Nanobody mutations at the surface of a KwaB-like protein

The target was a gammaproteobacterial protein containing a domain like that of the Kiwa anti-phage protein KwaB, and the sequence may cover just one domain. Its binding site consisted mainly of a helical stretch and the following loop. All structures here were modeled, so every effect on binding is a prediction rather than a measurement.

Target sequence: MRSGKGVFFTTHKTRVVKMTDDVLRLNNNFIFAKIGQSYLINNINAFEKELGFDKIIHTKAEQYSSSIESRGLVHNLEKFNKRLKNETHFARKFVKVFKNSAVIEQELSNEEIISFAMSKSFYENKLKLTADGNQFDLNSIQRCSYFLQLLDDEFLKSELTGMNYIARAKDRASS

Starting nanobody: DVQLVESGGGLVQPGGSLRLSCAASESISSFRYLAWYRQGPGEQRELVAVISGSGLGFYADSVKGRFTISRDNAKNMVYLLMSNLRPEDTAVYYCNRVQARPWGQGTQVTVSS

The two are predicted to dock like this:
Amino acid sequence: MRSGKGVFFTTHKTRVVKMTDDVLRLNNNFIFAKIGQSYLINNINAFEKELGFDKIIHTKAEQYSSSIESRGLVHNLEKFNKRLKNETHFARKFVKVFKNSAVIEQELSNEEIISFAMSKSFYENKLKLTADGNQFDLNSIQRCSYFLQLLDDEFLKSELTGMNYIARAKDRASS
Amino acid sequence: DVQLVESGGGLVQPGGSLRLSCAASESISSFRYLAWYRQGPGEQRELVAVISGSGLGFYADSVKGRFTISRDNAKNMVYLLMSNLRPEDTAVYYCNRVQARPWGQGTQVTVSS
Repeated sequence: MRSGKGVFFTTHKTRVVKMTDDVLRLNNNFIFAKIGQSYLINNINAFEKELGFDKIIHTKAEQYSSSIESRGLVHNLEKFNKRLKNETHFARKFVKVFKNSAVIEQELSNEEIISFAMSKSFYENKLKLTADGNQFDLNSIQRCSYFLQLLDDEFLKSELTGMNYIARAKDRASS
Repeated sequence: DVQLVESGGGLVQPGGSLRLSCAASESISSFRYLAWYRQGPGEQRELVAVISGSGLGFYADSVKGRFTISRDNAKNMVYLLMSNLRPEDTAVYYCNRVQARPWGQGTQVTVSS
């Protein structure tokens, strides 16, 4: 909204202007507008970004990463944490994994997680362990991605076909 | 350098059982993850089973429910008990630490009617 007065809100210091007449004015670039006591949100994703939801996601990802660090599953989380700090999509996925993954929910031990990964050629070829075998060595961007995929429980086998899949999106089915 | 020597292979009929043994030249109590692999004719080597330091076994889908991996740290032995064998289980079987080199000679298992 650019003529007259209205409410315009952004993290880029966009001017807030109150509308002074009964005529609602909208333009193609507005993120939201106030109409009486209601809000019209033109772009939900842009609206959430302007309100700093990305900061909330990064903060939660950092907190959850401390939980991974404390259980000793990973030798050095430096690269993983750098990705969580710098890449919103990676941080958002990690937060979802920590809240929703059966791997986290069932509190699988480090030994169970590592043994599963090493029992699958897909993960054995893409993830490395430390020399003592106790921890993942996440010394690359690609290993960080595969580790997150492992925690997301993405390696699935179809009961109908016996085929193995990497399932990036899934809903739990009730029994 | 730890040497791992496989034995116990042989010719067996479909539905039969066989136990493979893997003898280590040194103590295996410090090895967290030990595994059996196999390589069929013209095939790439594939994982069969992994056993953790605490004795938890994990299995490839093709052998789950039929094969059992175990370890005896006192005897420095790793075992693979194979039951209900099928012709597609025919392969050279190898024992090693997970993600380690070199490979041993392996032991041949042939399942033939």

Numbering is sequential along each chain and follows no antibody scheme. The target's helical stretch ran from Glu111 to Glu124, and the loop from Leu127 to Asn134. Each round mutated the parent sequence, meaning the best nanobody so far.

Round 1. Tyr33Glu replaced a CDR1 ring that lay against the target's Glu111, Ile114, Ser115 and Gly133. The calculation strongly disfavored the mutation, and it was dropped. No reliable binding arrangement emerged, probably because a carboxylate suits neither nonpolar Ile114 nor negatively charged Glu111.

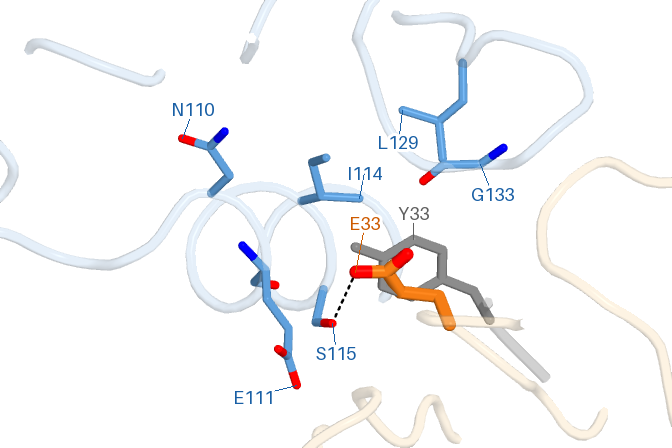
Tyr33Glu near target Glu111, Ile114, Ser115 and Gly133, with the old side chain gray, the new one orange and target residues blue. Here and below, any dashes link polar atoms that lie close in one sampled model; a bond that most other predictions lack is treated as absent in the text.

Round 2. Arg32Gly/Val50Ile changed a CDR1 arginine that hydrogen-bonded to target Asn134 and a CDR2 valine that rested on Met118 and Ser119. The pair was predicted to stabilize the complex and entered the parent sequence. Gly32 only grazed Asp132, while Ile50 stayed against Met118. Nanobody Asp61 lost a salt bridge to target Lys120, but nanobody Lys64 also escaped that like charge. A larger hydrophobe may suit Met118, though neither mutation could be credited alone.

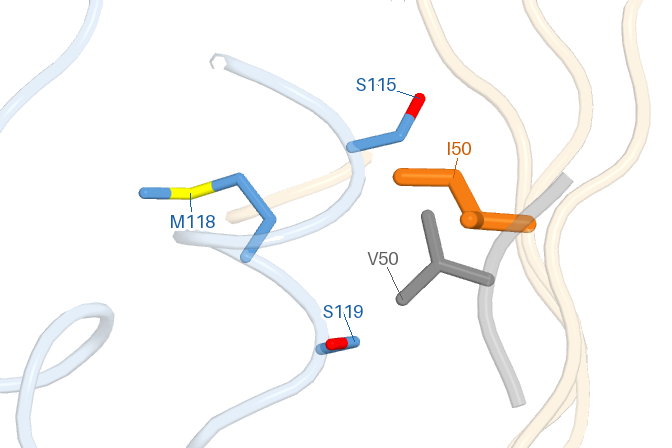
Val50Ile beside target Ser115, Met118 and Ser119.

Round 3. Tyr33Leu altered the ring that now contacted target Glu111, Ile114 and Gly133. This variant outperformed the parent sequence in silico and replaced it. Leu33 nestled against Ile114 and Met118, and the backbone of nanobody Ser54 gained a hydrogen bond to Glu111. A compact aliphatic side chain probably fitted this nonpolar patch better than either tyrosine or glutamate.

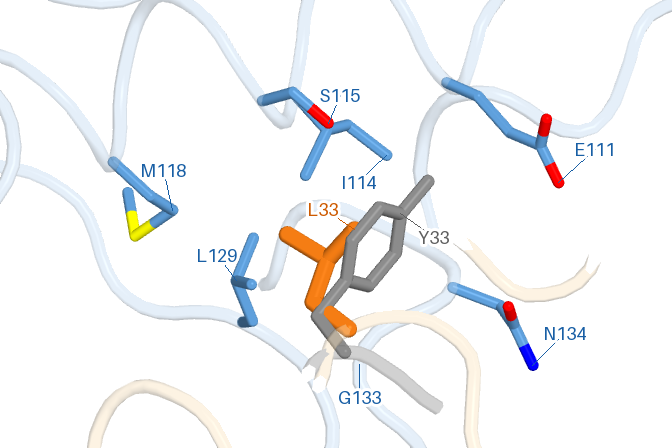
Tyr33Leu with target residues including Glu111, Ile114 and Met118.

Round 4. Phe58Arg exchanged a CDR2 ring lying on target Glu112 and Ser115. The mutant was predicted to bind more tightly and became the parent sequence. Arg58 hydrogen-bonded to Ser115 and the Glu112 backbone while stretching along Ser115, Phe116 and Ser119. The likely advantage was a side chain that offered both packing surface and hydrogen-bond donors.

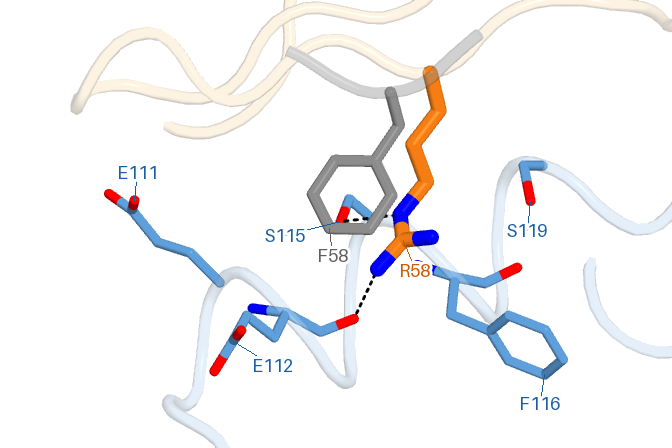
Phe58Arg alongside target Glu112, Ser115, Phe116 and Ser119.

Round 5. Ser30Lys/Arg58Phe changed a CDR1 serine whose backbone bonded to target Asn134, along with the arginine that gripped Glu112 and Ser115. Predicted binding was essentially unchanged, so the parent sequence stayed. Lys30 kept the backbone bond, Phe58 touched only Ser115, and nanobody Arg97 gained a hydrogen bond to the target's Ala131 backbone. That bond or the lysine may have offset the loss of Arg58.

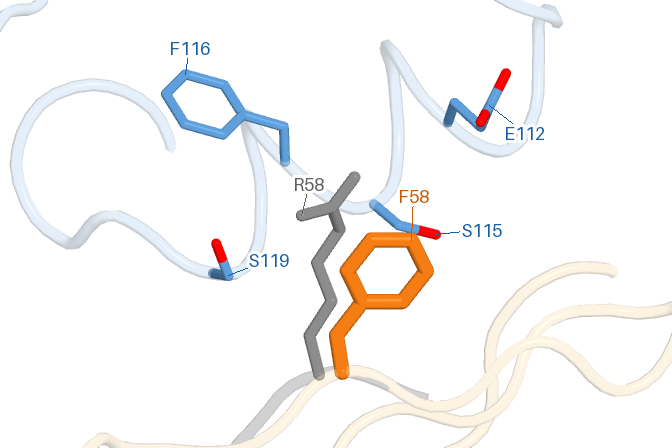
Arg58Phe facing target Glu112, Ser115, Phe116 and Ser119.

Round 6. Phe31Gly removed a CDR1 ring from a position that merely brushed target Asp132 and Asn134. The calculation showed no real preference, and the mutation was not kept. Gly31 made the same faint contacts, and the bond from Arg97 to Ala131 appeared again. The ring apparently contributed little to the interface.

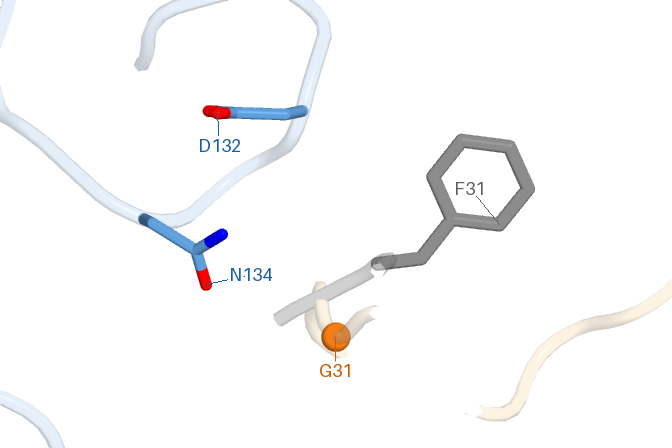
Phe31Gly near target Asp132 and Asn134.

Round 7. Leu56Gly/Arg58Phe took away a CDR2 leucine resting on target Glu112 and the arginine bonded to Glu112 and Ser115. Together they were predicted to diminish binding and were discarded. Gly56 made no lasting contact, and Phe58 covered Ser115, Phe116 and Ser119 without hydrogen bonds. Nanobody Leu33 left Ser115, although the Gly53 backbone gained a bond to Glu111. Losing both holds on Glu112 plausibly explained the decline.

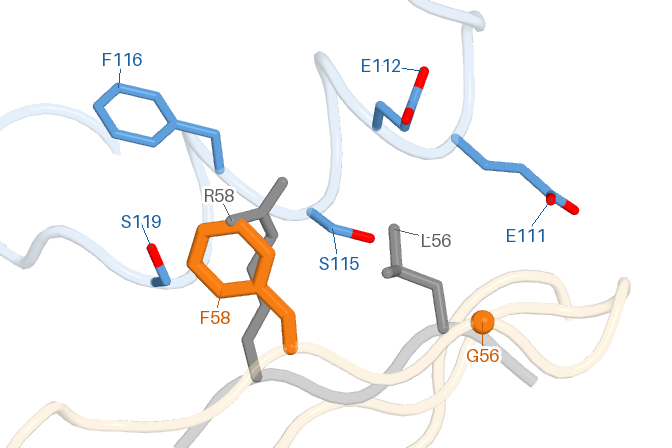
Leu56Gly/Arg58Phe opposite target Glu112, Ser115, Phe116 and Ser119.

Round 8. Leu56Tyr/Arg58Ser again replaced the leucine on target Glu112 and the arginine lying along the helix. The variant underperformed badly in silico, leaving the parent sequence in place. Tyr56 contacted Glu112 and Ser115, but Ser58 scarcely reached Ser115 and Ser119. Serine was probably too short to stand in for arginine, although the tyrosine may also have hurt.

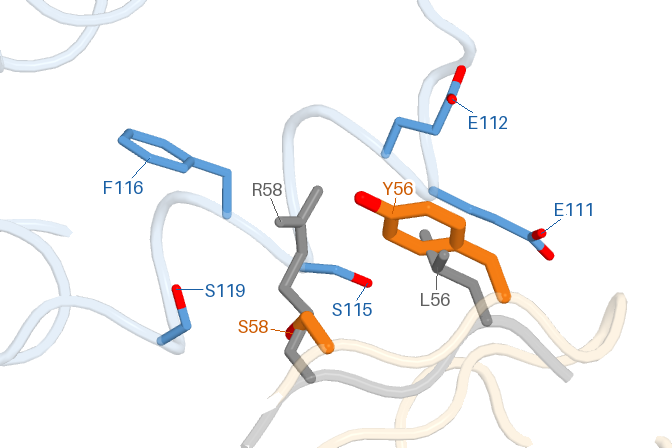
Leu56Tyr/Arg58Ser next to target Glu112, Ser115 and Ser119.

Round 9. Leu33Met/Val98Asp changed the leucine on target Ile114, Ser115 and Met118, plus a CDR3 valine that also touched Met118. A large destabilization of the complex was predicted, and both mutations were rejected. The nanobody could not be placed with confidence. A charge beside nonpolar Met118 seemed the likelier cause, but Met33 was never tested alone.

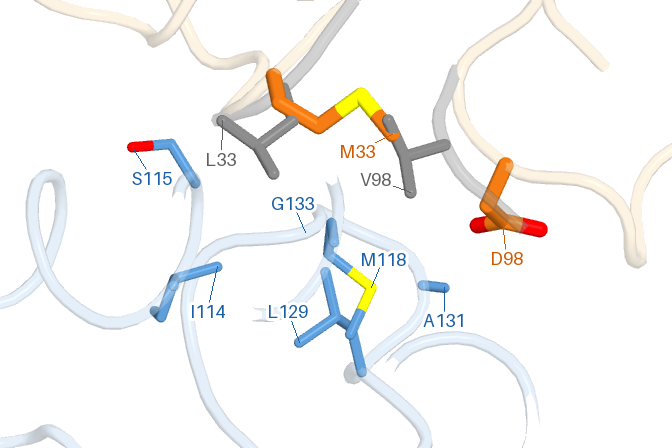
Leu33Met/Val98Asp laid onto the earlier design's pose, near target Ile114, Ser115 and Met118.

Round 10. Gly32Lys/Arg58Asn replaced a glycine that by now shared a backbone-to-backbone hydrogen bond with target Asp132, and the arginine spanning Glu112 to Ser119. This mutant was predicted to bind far more weakly and was set aside. Lys32 leaned on Asn134 without the Asp132 bond, and Asn58 retained only the Ser115 bond and contact with Ser119. Nanobody Ser30 lost its bond to Asn134 and Leu33 left Met118, while Gln99 gained contact with Leu129. A displaced CDR1 and the shorter residue 58 may both have contributed.

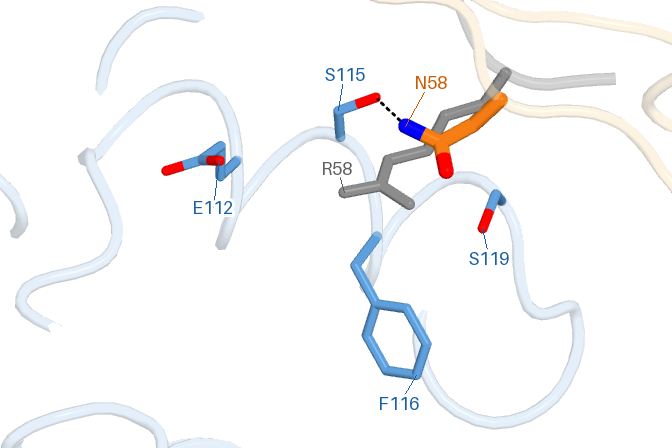
Arg58Asn with target Glu112, Ser115, Phe116 and Ser119.

Round 11. Gly53Tyr/Gln99Ser changed a CDR2 glycine that skimmed target Glu111 and a CDR3 glutamine that touched Met118 and Lys128 and hydrogen-bonded to the backbones of Glu124, Leu127 and Leu129. The pair was heavily disfavored by the calculation and went no further. No dependable model of the complex resulted. Serine probably could not span the glutamine's network, though a clash from Tyr53 remained possible.

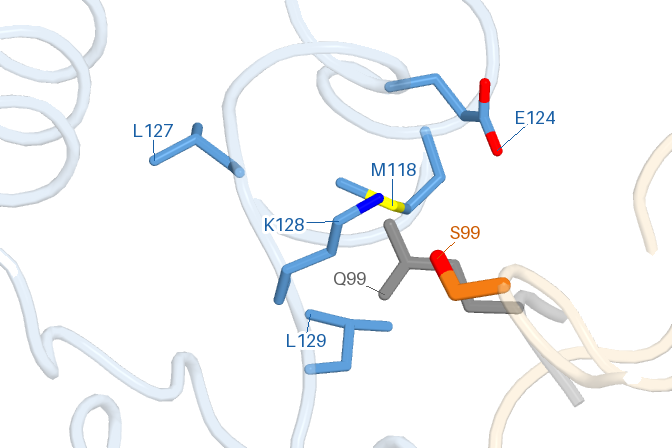
Gln99Ser beside target Met118, Glu124, Leu127, Lys128 and Leu129.

Round 12. Arg58Asp reversed the charge of the residue that bonded to target Glu112 and Ser115. It was predicted to diminish binding sharply, so Arg58 stayed. The nanobody's position became uncertain. Aspartate lacks arginine's reach and donor groups, and nearby Glu112 would likely repel it.

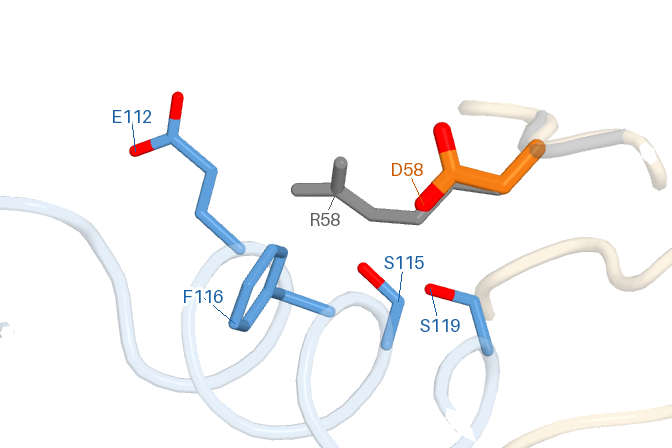
Arg58Asp laid onto the earlier design's pose, near target Glu112, Ser115, Phe116 and Ser119.

Round 13. Ser52Asn enlarged a CDR2 serine that sat against target Glu111 and hydrogen-bonded to it. In silico, the mutant underperformed the parent sequence, which was retained. Asn52 touched Glu111 without the bond, while nanobody Leu56 and Arg58 lost their respective contact and hydrogen bond with Glu112. The bulkier amide may have nudged CDR2 away from the helix.

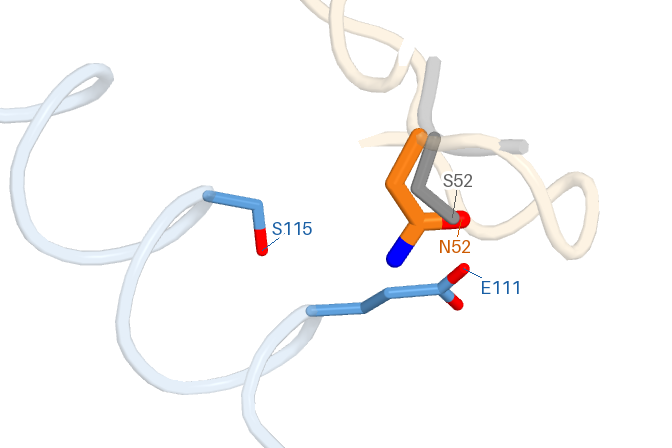
Ser52Asn near target Glu111 and Ser115.

Round 14. Ile50Gly stripped away the side chain that lay on target Met118 and Ser119. Weaker binding was predicted, and Ile50 was kept. Gly50 had no persistent contact, nanobody Leu33 slipped off Ile114, and Arg58 lost its bond to Glu112, although Arg97 bonded to Ala131. The isoleucine probably both filled space and braced its neighbors.

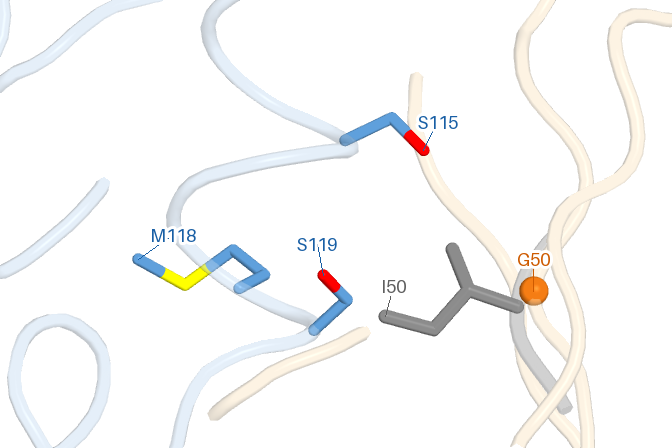
Ile50Gly opposite target Ser115, Met118 and Ser119.

Round 15. Ser30Gly/Gly53Arg changed the serine whose backbone bonded to target Asn134 and the glycine that lightly touched Glu111. The combination was predicted to boost binding and became the parent sequence. Gly30 preserved the backbone bond, and Arg53 only brushed Glu111 and Asn134. These contacts did not explain the gain, though general attraction between Arg53 and the acidic surface may have helped.

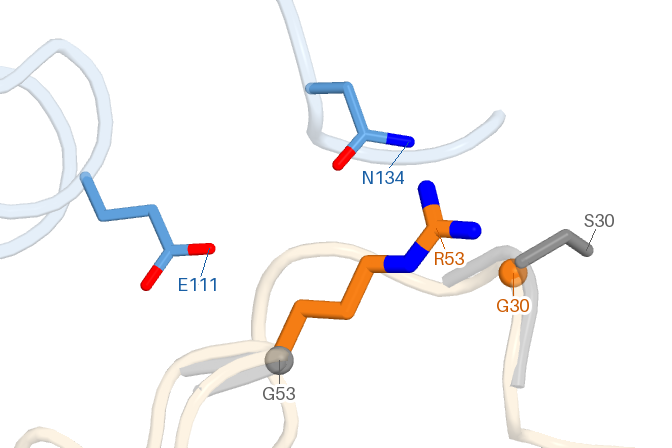
Ser30Gly/Gly53Arg near target Glu111 and Asn134.

The best design carried Ser30Gly/Arg32Gly/Tyr33Leu/Val50Ile/Gly53Arg/Phe58Arg. It far outperformed the starting nanobody in silico, and its interface was modeled with confidence.

Final nanobody: DVQLVESGGGLVQPGGSLRLSCAASESISGFGLLAWYRQGPGEQRELVAIISRSGLGRYADSVKGRFTISRDNAKNMVYLLMSNLRPEDTAVYYCNRVQARPWGQGTQVTVSS

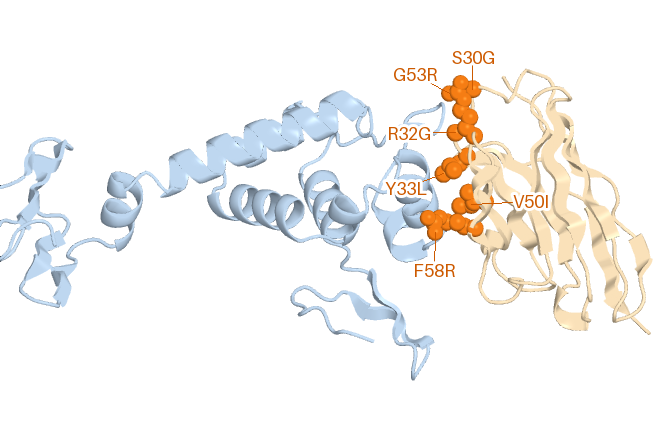
The whole final complex, with the target pale blue, the nanobody pale orange and side chains that differ from the start as orange spheres.

For this target, the predictions favored aliphatic side chains over Ile114 and Met118, supplied by nanobody Leu33, Ile50 and Val98. Along the acidic part of the helix they favored hydrogen-bond donors of suitable length: small Ser52 at Glu111, accompanied by Ser54, and long Arg58 at Ser115 and the Glu112 backbone, with Leu56 beside it. Nanobody Gln99 tied into the target backbone from Glu124 to Leu129 and looked worth preserving, although it was never mutated alone. CDR1 held Asp132 and Asn134 through the backbones of Gly32 and Gly30, and needed no ring at position 31. The calculations argued against acidic residues at nanobody positions 33 and 58, and probably 98, as well as against emptying position 50, enlarging Ser52 or shortening Arg58 to a small polar residue.